Interviewer: Which surface of the target does this nanobody cover?

Designer: A patch of strands and neighbouring helical segments on Flowering-promoting factor 1-like protein 3, from Triticeae. Nothing here is measured; every structure and effect on binding is a model's prediction.

Interviewer: The target sequence is: MSGSGSGSGVWVFKNGVMQLQPEQPAAGRKALLYVPTGERMTTLELLERRLGAHGWERYYENRDIVQLHRRDGGIDLISLPRDFTKFRSTHMYDVVLKNRDSFKVVDVPT

The starting nanobody is: QWQLVESGGGLVQAGGSLRLSCTASGFTGPPDHMGWYRQTAGNEREWVAWIQLDRSAPYADSVKGRFTISRDNAKNTVYLQMNSLKPEDTAVYYCAALQFGRDGLFANLYWGQGTPVTVSS

Predicted complex (target, then binder):
């Protein structure tokens, strides 16, 4: 990713180009797509079920977060907000980075 | 330039059937996955059915048993057979194609212009 920005904002993919935008989670223009089915991940239950199919299981949880680790002993952790209204693009990209074949970030159509 | 061209929409009475088709052309390779979404006024587009190159074909719960998706790879065309139609199936149906981006994180989700389906009671 090439960009001159350092500091505030997030890079978003829009109209075929990466654009630096202020961090504004309320816009809700990104979604996490489960590639095998085309489902958008809209709840913690659904996302956890799909991650479970790819070897992720609960490692730690409290009232704010659920952390998953790989059953096979890998070192990666995925941290998800228990309140899924707080699921943001940073969580989405983290899931994709750790599951590149199974998930992708997409734009929500307008 | 890429195109997704839908056809087969129209007006049908409840209990009836329609067959939608969508042909993809102008892509720099076949899309990785294709499927159908639908949209009613004032709502976001809703997933209906998906099909991968290997013919795995999952469906939304609201259409399971009534809708069937299939793909003709030689024609780069996907079909949605809609049986036992209900008034709540009334929507604009959009063909969608997914093509993976080069960074491995993002995918481009391309949309057709939509084909309206009206199911009257």
């Amino acid at each position: 990713m090439s960009g001159s920005g350092s500091g505030s904002g997030v890079w978003v993919f829009k109209n075929g180009v990466m654009q630096l935008q202020p961090e504004q989670p309320a816009a809700g223009r990104k979604a996490l797509l489960y590639v095998p089915t085309g489902e958008r991940m809209t709840t913690l239950e659904l996302l956890e079920r799909r991650l479970g199919a790819h070897g992720w299981e609960r490692y730690y949880e409290n009232r704010d977060i659920v952390q998953l680790h790989r059953r096979d002993g890998g070192i990666d952790l995925i941290s998800l907000p228990r309140d899924f209204t707080k699921f943001r693009s940073t969580h989405m990209y983290d899931v994709v980075l750790k599951n590149r074949d199974s998930f992708k970030v997409v734009d929500v159509p307008t | 330039q890429w195109q997704l061209v839908e056809s087969g929409g129209g007006l049908v009475q409840a209990g009836g059937s329609l067959r939608l088709s969508c042909t993809a052309s102008g892509f720099t390779g076949p899309p990785d996955h294709m499927g159908w979404y639908r949209q009613t006024a004032g709502n976001e587009r809703e997933w209906v059915a998906w099909i991968q190159l290997d013919r795995s074909a999952p469906y939304a719960d609201s259409v399971k048993g009534r809708f069937t998706i299939s793909r003709d790879n030689a024609k780069n065309t996907v079909y949605l057979q809609m049986n036992s139609l209900k008034p709540e199936d009334t929507a604009v149906y959009y063909c969608a194609a997914l093509q993976f981006g080069r960074d491995g994180l993002f995918a481009n989700l391309y949309w057709g212009q939509g084909t309206p389906v009206t199911v009257s009671s």

How do they meet?

Designer: Numbering runs sequentially along each chain, without an antibody scheme. The binder's framework and CDR2 meet target residues Val35 to Arg40, while CDR3 pairs with the strand at target Val105 and reaches the helix carrying target Tyr93. Each variant is built on, and compared with, the best design so far, the incumbent.

Interviewer: What comes of changing binder Pro58 to Asn and Phe106 to Thr?

Designer: Pro58, in CDR2, rests on target Thr37, and Phe106, in CDR3, on target Val105, Val106 and Asp107. Predicted binding is greatly improved, making this the incumbent. Asn58 hydrogen-bonds to the backbone of target Pro36, while Thr106 only grazes the surface. The new bond or the reduced bulk could be responsible.

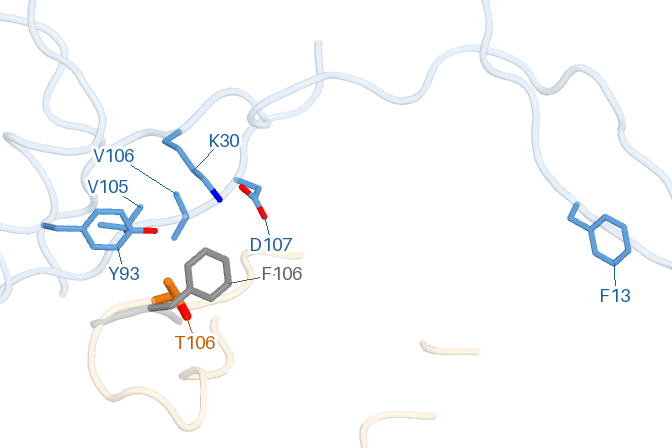
Phe106 to Thr, with the old side chain gray, the new one orange, and target residues including Val105, Val106 and Asp107 blue. Each close-up shows one of several predicted models, with close polar atoms joined by dashes; the text counts only contacts that most of the models share.

Interviewer: And Asp103 to Gln with Thr106 to Val?

Designer: In CDR3, Asp103 has no steady partner, and Thr106 brushes target Tyr93, Lys104 and Val105. Predicted affinity is far lower. The binder cannot be placed reliably, and those sparse contacts do not explain why.

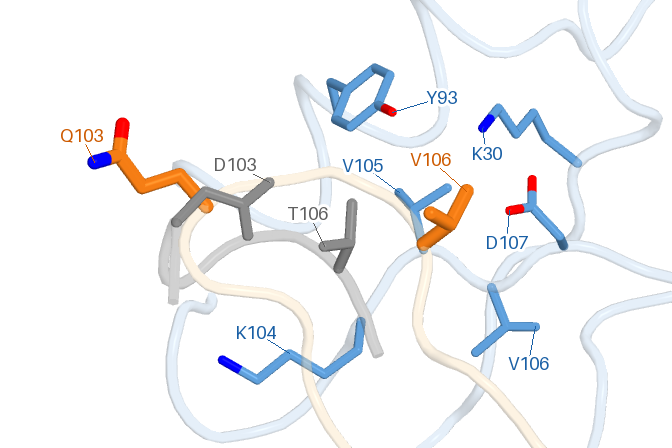
Thr106 to Val and Asp103 to Gln, overlaid on the earlier pose near target Tyr93, Lys104 and Val105.

Interviewer: What about Asp103 to Gly and Thr106 to Ser?

Designer: These replace the same loosely engaged pair, and are expected to reduce affinity. The pose shifts, with Gly103 grazing target Arg100 and Ser106 grazing target Lys104 and Val105. Glycine may loosen the loop.

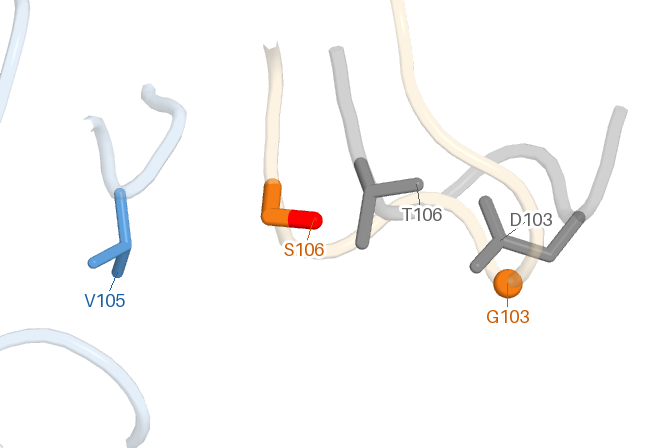
Thr106 to Ser and Asp103 to Gly near target Val105, with the old binder overlaid on the new pose.

Interviewer: How about Leu105 to Ile and Leu109 to Val, both in CDR3?

Designer: Leu105 lies against target Tyr93, Val96 and Leu97 and shares a backbone hydrogen bond with target Val105; Leu109 skims target Leu33. Predicted binding is sharply reduced. Ile105 keeps those contacts, Val109 meets target Val106, and CDR2 gains contacts, though binder His33 leaves target Val35. Branching near the backbone may suit this loop poorly, but the contacts give no clear answer.

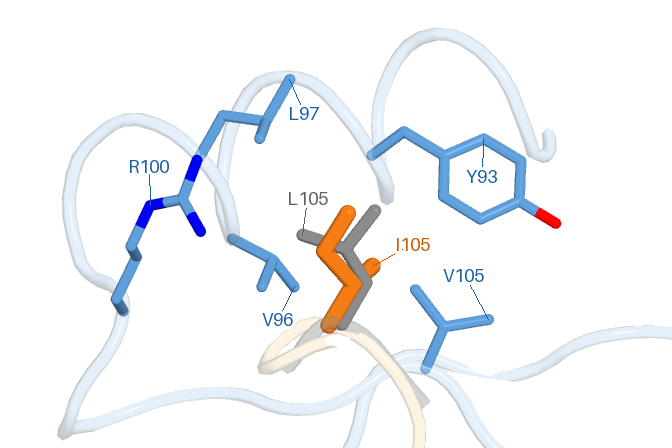
Leu105 to Ile beside target Tyr93, Val96 and Leu97.

Interviewer: What happens with Trp50 to Thr and Phe100 to Tyr?

Designer: Trp50, in CDR2, covers target Thr37 and Gly38 and hydrogen-bonds to the backbone of target Val35. Phe100, in CDR3, contacts target Val35 and Lys104. The pair is predicted to be very harmful, and no dependable pose emerges. Threonine probably cannot replace the broad indole ring, though tyrosine may contribute.

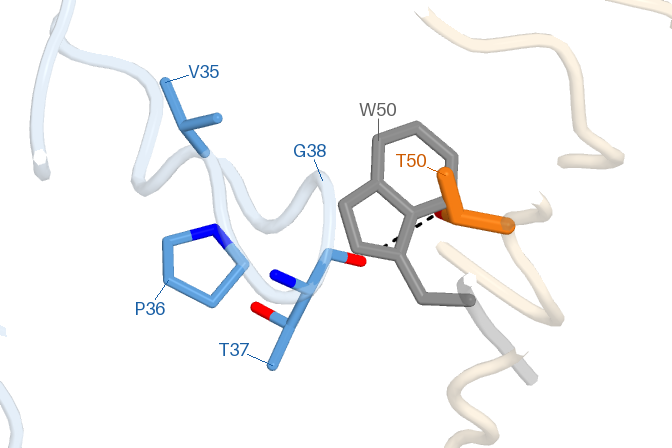
Trp50 to Thr beside target Val35, Thr37 and Gly38.

Interviewer: And Asp103 to Gly with Leu105 to Met?

Designer: Asp103 is unengaged, while Leu105 sits against the target's Tyr93 helix. Predicted affinity is lower. Met105 keeps leucine's partners and Gly103 has none, so any cost may lie in added flexibility.

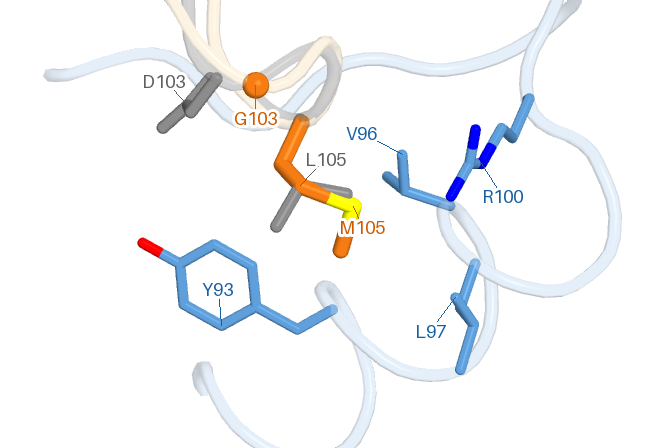
Leu105 to Met and Asp103 to Gly near target Tyr93, Val96 and Leu97.

Interviewer: What of His33 to Phe and Thr106 to Ser?

Designer: His33, in CDR1, leans on target Val35, and Thr106 makes only glancing contact. Predicted binding is essentially unchanged, so the incumbent stays. Phe33 still meets target Val35 and Ser106 remains peripheral, suggesting that both swaps are tolerated.

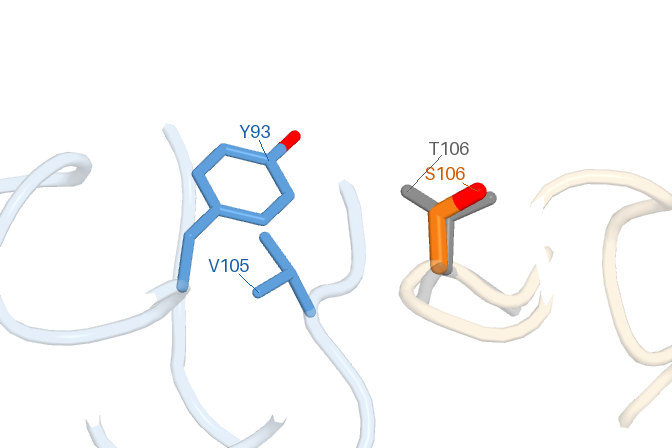
Thr106 to Ser near target Tyr93 and Val105.

Interviewer: And Leu98 to Gly with Leu105 to Ile?

Designer: Leu98, in CDR3, contacts target Leu33, and Leu105 the Tyr93 helix. This variant is expected to reduce affinity greatly. Its placement is uncertain, plausibly because one hydrophobic contact is removed while another is reshaped.

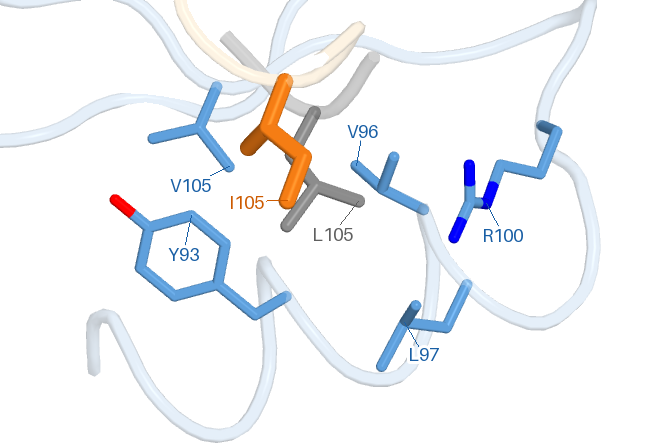
Leu105 to Ile, overlaid on the earlier pose near target Tyr93, Val96 and Leu97.

Interviewer: How do Phe100 to Ile and Gly104 to Val fare?

Designer: Phe100 lies against target Val35 and Lys104, and the backbone of Gly104 hydrogen-bonds to that lysine. Predicted affinity is much lower. Ile100 scarcely reaches its partners, while Val104 keeps the bond and meets target Arg100. Contacts also appear elsewhere, including a salt bridge from binder Glu44 to target Arg29. Valine may strain a backbone shape that glycine adopts easily.

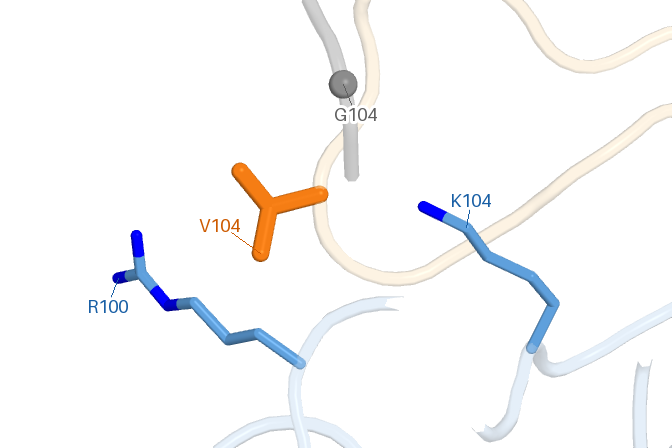
Gly104 to Val near target Arg100 and Lys104, with the old binder overlaid on the new pose.

Interviewer: What about Gly101 to Pro with Leu105 to Met?

Designer: Gly101, in CDR3, has no lasting contact; Leu105 meets the target helix. Predicted binding is greatly reduced, with no trustworthy pose. Met105 appeared earlier with a milder loss, so proline's rigid backbone may add to the damage.

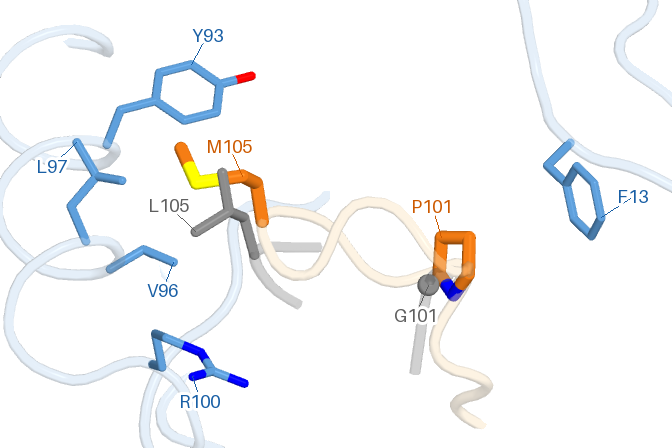
Leu105 to Met and Gly101 to Pro near target Tyr93, Val96 and Leu97.

Interviewer: And Gln52 to Arg with Ser56 to Lys, in CDR2?

Designer: Neither original residue steadily touches the target. The pair is predicted to be harmless, but brings no gain and is not kept. Both new side chains also lack partners, which probably explains it.

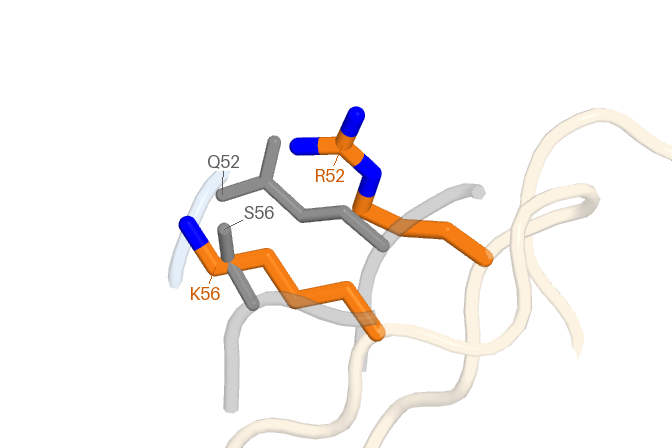
Gln52 to Arg and Ser56 to Lys, with no target residue close enough to draw.

Interviewer: What follows from Trp50 to Leu and Leu98 to Phe?

Designer: Trp50 covers target Thr37 and Gly38, and Leu98 meets target Leu33. Predicted affinity is far lower, and the binder's position is unresolved. Leucine lacks the indole's flat face and hydrogen-bond donor, while phenylalanine might crowd its site.

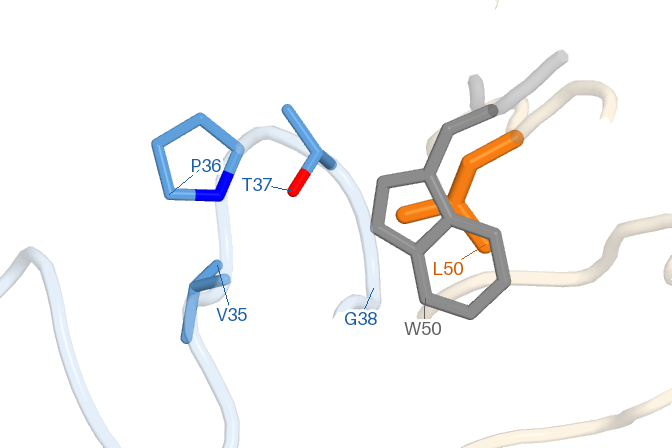
Trp50 to Leu beside target Val35, Thr37 and Gly38.

Interviewer: And Gly29 to Ser with His33 to Gly, in CDR1?

Designer: Gly29 has no stable contact, and His33 rests on target Val35. The pair is expected to enhance affinity and joins the incumbent. Neither new residue engages the target, but binder Gln52 now meets target Pro36, and binder Leu109 settles against target Leu33. Removing the ring may let neighbours sit closer, although Ser29 could matter too.

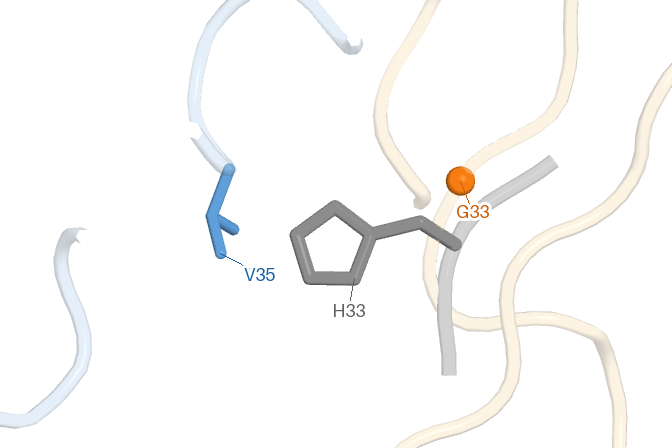
His33 to Gly beside target Val35.

Interviewer: How about Gln52 to Ile and Gly104 to Ala?

Designer: Gln52 touches target Pro36, and Gly104 bonds through its backbone to target Lys104. This is predicted to be very harmful. Ile52 moves to target Val35, and Ala104 keeps the bond. As with valine, a side chain at 104 may strain the loop, but its effect is not isolated.

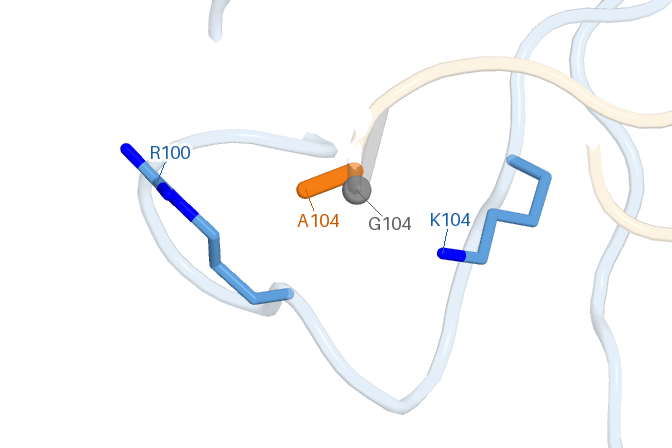
Gly104 to Ala near target Arg100 and Lys104.

Interviewer: What about Gln52 to Arg with Asn58 to Trp?

Designer: Both original residues contact target Pro36, Asn58 by a hydrogen bond, and Asn58 also touches target Thr37. Predicted affinity is higher, and both substitutions are carried forward. Arg52 lies against target Pro36, Trp58 covers target Thr37, and binder Tyr37 gains a hydrogen bond to the backbone of target Arg40. The broad ring may more than repay asparagine's lost bond.

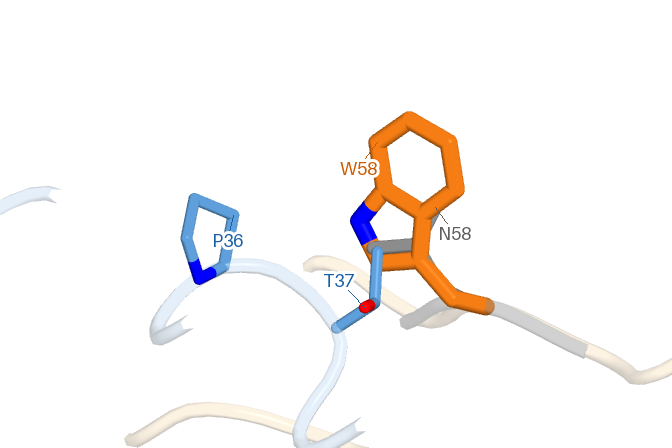
Asn58 to Trp beside target Pro36 and Thr37.

Interviewer: And Arg52 to Lys with Ser56 to Lys?

Designer: Arg52 rests on target Pro36, while Ser56 is free. Predicted binding is reduced. Lys52 only brushes target Val35 and Pro36, and Lys56 finds no partner, suggesting that fit at 52 matters more than positive charge.

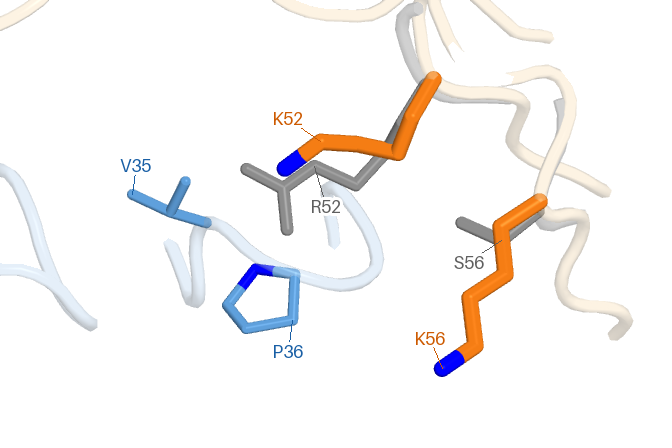
Arg52 to Lys and Ser56 to Lys near target Val35 and Pro36.

Interviewer: What happens with Leu105 to Gln and Thr106 to Leu?

Designer: Leu105 contacts target Tyr93, Val96 and Leu97, with Thr106 skimming the surface nearby. Predicted affinity is much lower. Gln105 keeps its backbone bond but loses target Leu97, while Leu106 meets target Tyr93 and Val105. A polar amide probably suits this greasy patch poorly, and bulk at 106 may also cost something.

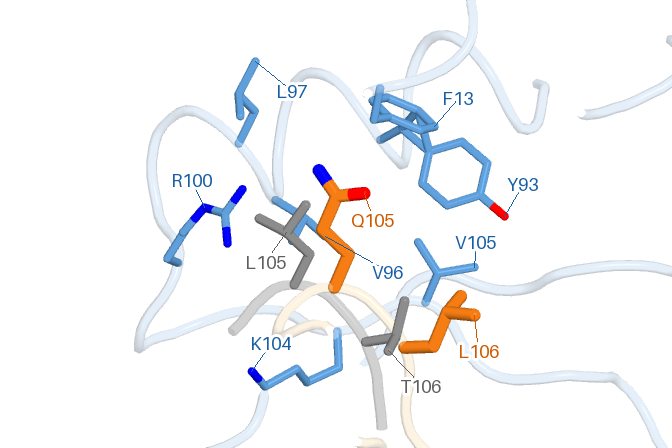
Leu105 to Gln and Thr106 to Leu near target Tyr93, Leu97 and Val105.

Interviewer: And Trp50 to Leu with Gly104 to Leu?

Designer: Trp50 spans target Thr37 and Gly38, and Gly104 bonds to target Lys104. The pair is expected to reduce affinity sharply. No reliable arrangement emerges; the missing ring, a strained loop or both could be responsible.

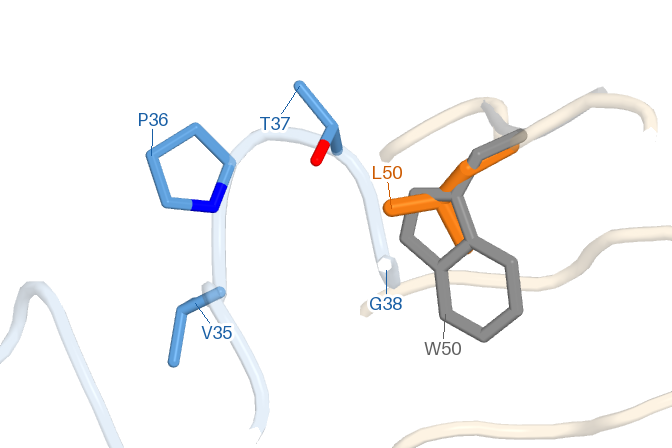
Trp50 to Leu, overlaid on the earlier pose near target Thr37 and Gly38.

Interviewer: What about Arg52 to Gln and Phe100 to Asp?

Designer: Arg52 touches target Pro36, and Phe100 target Val35 and Lys104. Predicted binding is about unchanged, so the incumbent stays. Gln52 hydrogen-bonds to the backbone of target Val35 and Pro36, and Asp100 forms a salt bridge with target Lys104. However, binder Gly104 loses its bond and binder Leu105 loses target Val96, so gains and losses may cancel.

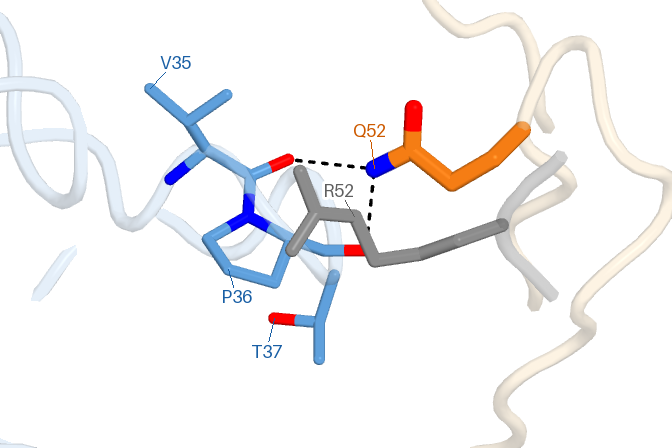
Arg52 to Gln beside target Val35, Pro36 and Thr37.

Interviewer: Which design ranks highest overall?

Designer: The one carrying Gly29 to Ser, His33 to Gly, Gln52 to Arg, Pro58 to Trp and Phe106 to Thr. Its predicted affinity is far higher than the starting design's, and its interface is modelled with confidence.

Its sequence is: QWQLVESGGGLVQAGGSLRLSCTASGFTSPPDGMGWYRQTAGNEREWVAWIRLDRSAWYADSVKGRFTISRDNAKNTVYLQMNSLKPEDTAVYYCAALQFGRDGLTANLYWGQGTPVTVSS

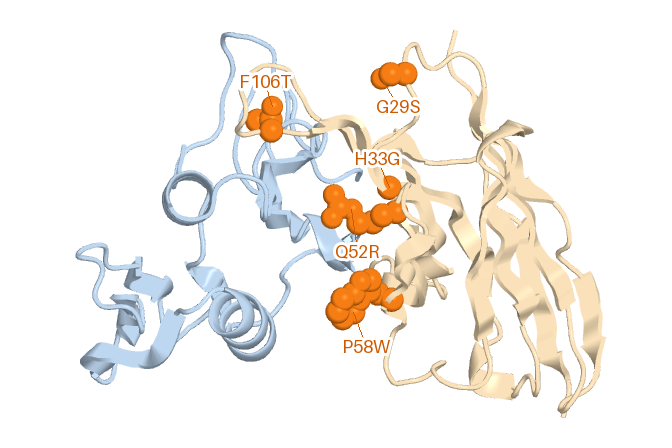
The whole final complex, with the target pale blue, the binder pale orange and side chains that differ from the start as orange spheres.

Interviewer: So what does this target want from a binder?

Designer: The predictions favor aromatic side chains along target Thr37 to Arg40, supplied by binder Tyr37, Trp47, Trp50 and Trp58. In CDR3, they favor Leu105 against the target's hydrophobic helix, Leu98 and Leu109 against target Leu33, and backbone pairing of Leu105 and Ala107 with target Val105. Small residues suit other binder sites: glycine at 33 and 104, and threonine or perhaps serine at 106. Positions 52 and 100 allow some choice, with arginine and phenylalanine doing about as well as glutamine and aspartate.

Because substitutions come in pairs, individual blame is inferred. Still, the predictions argue against shrinking Trp50, replacing Leu98 or Leu105, adding a side chain at 104, or putting proline at 101.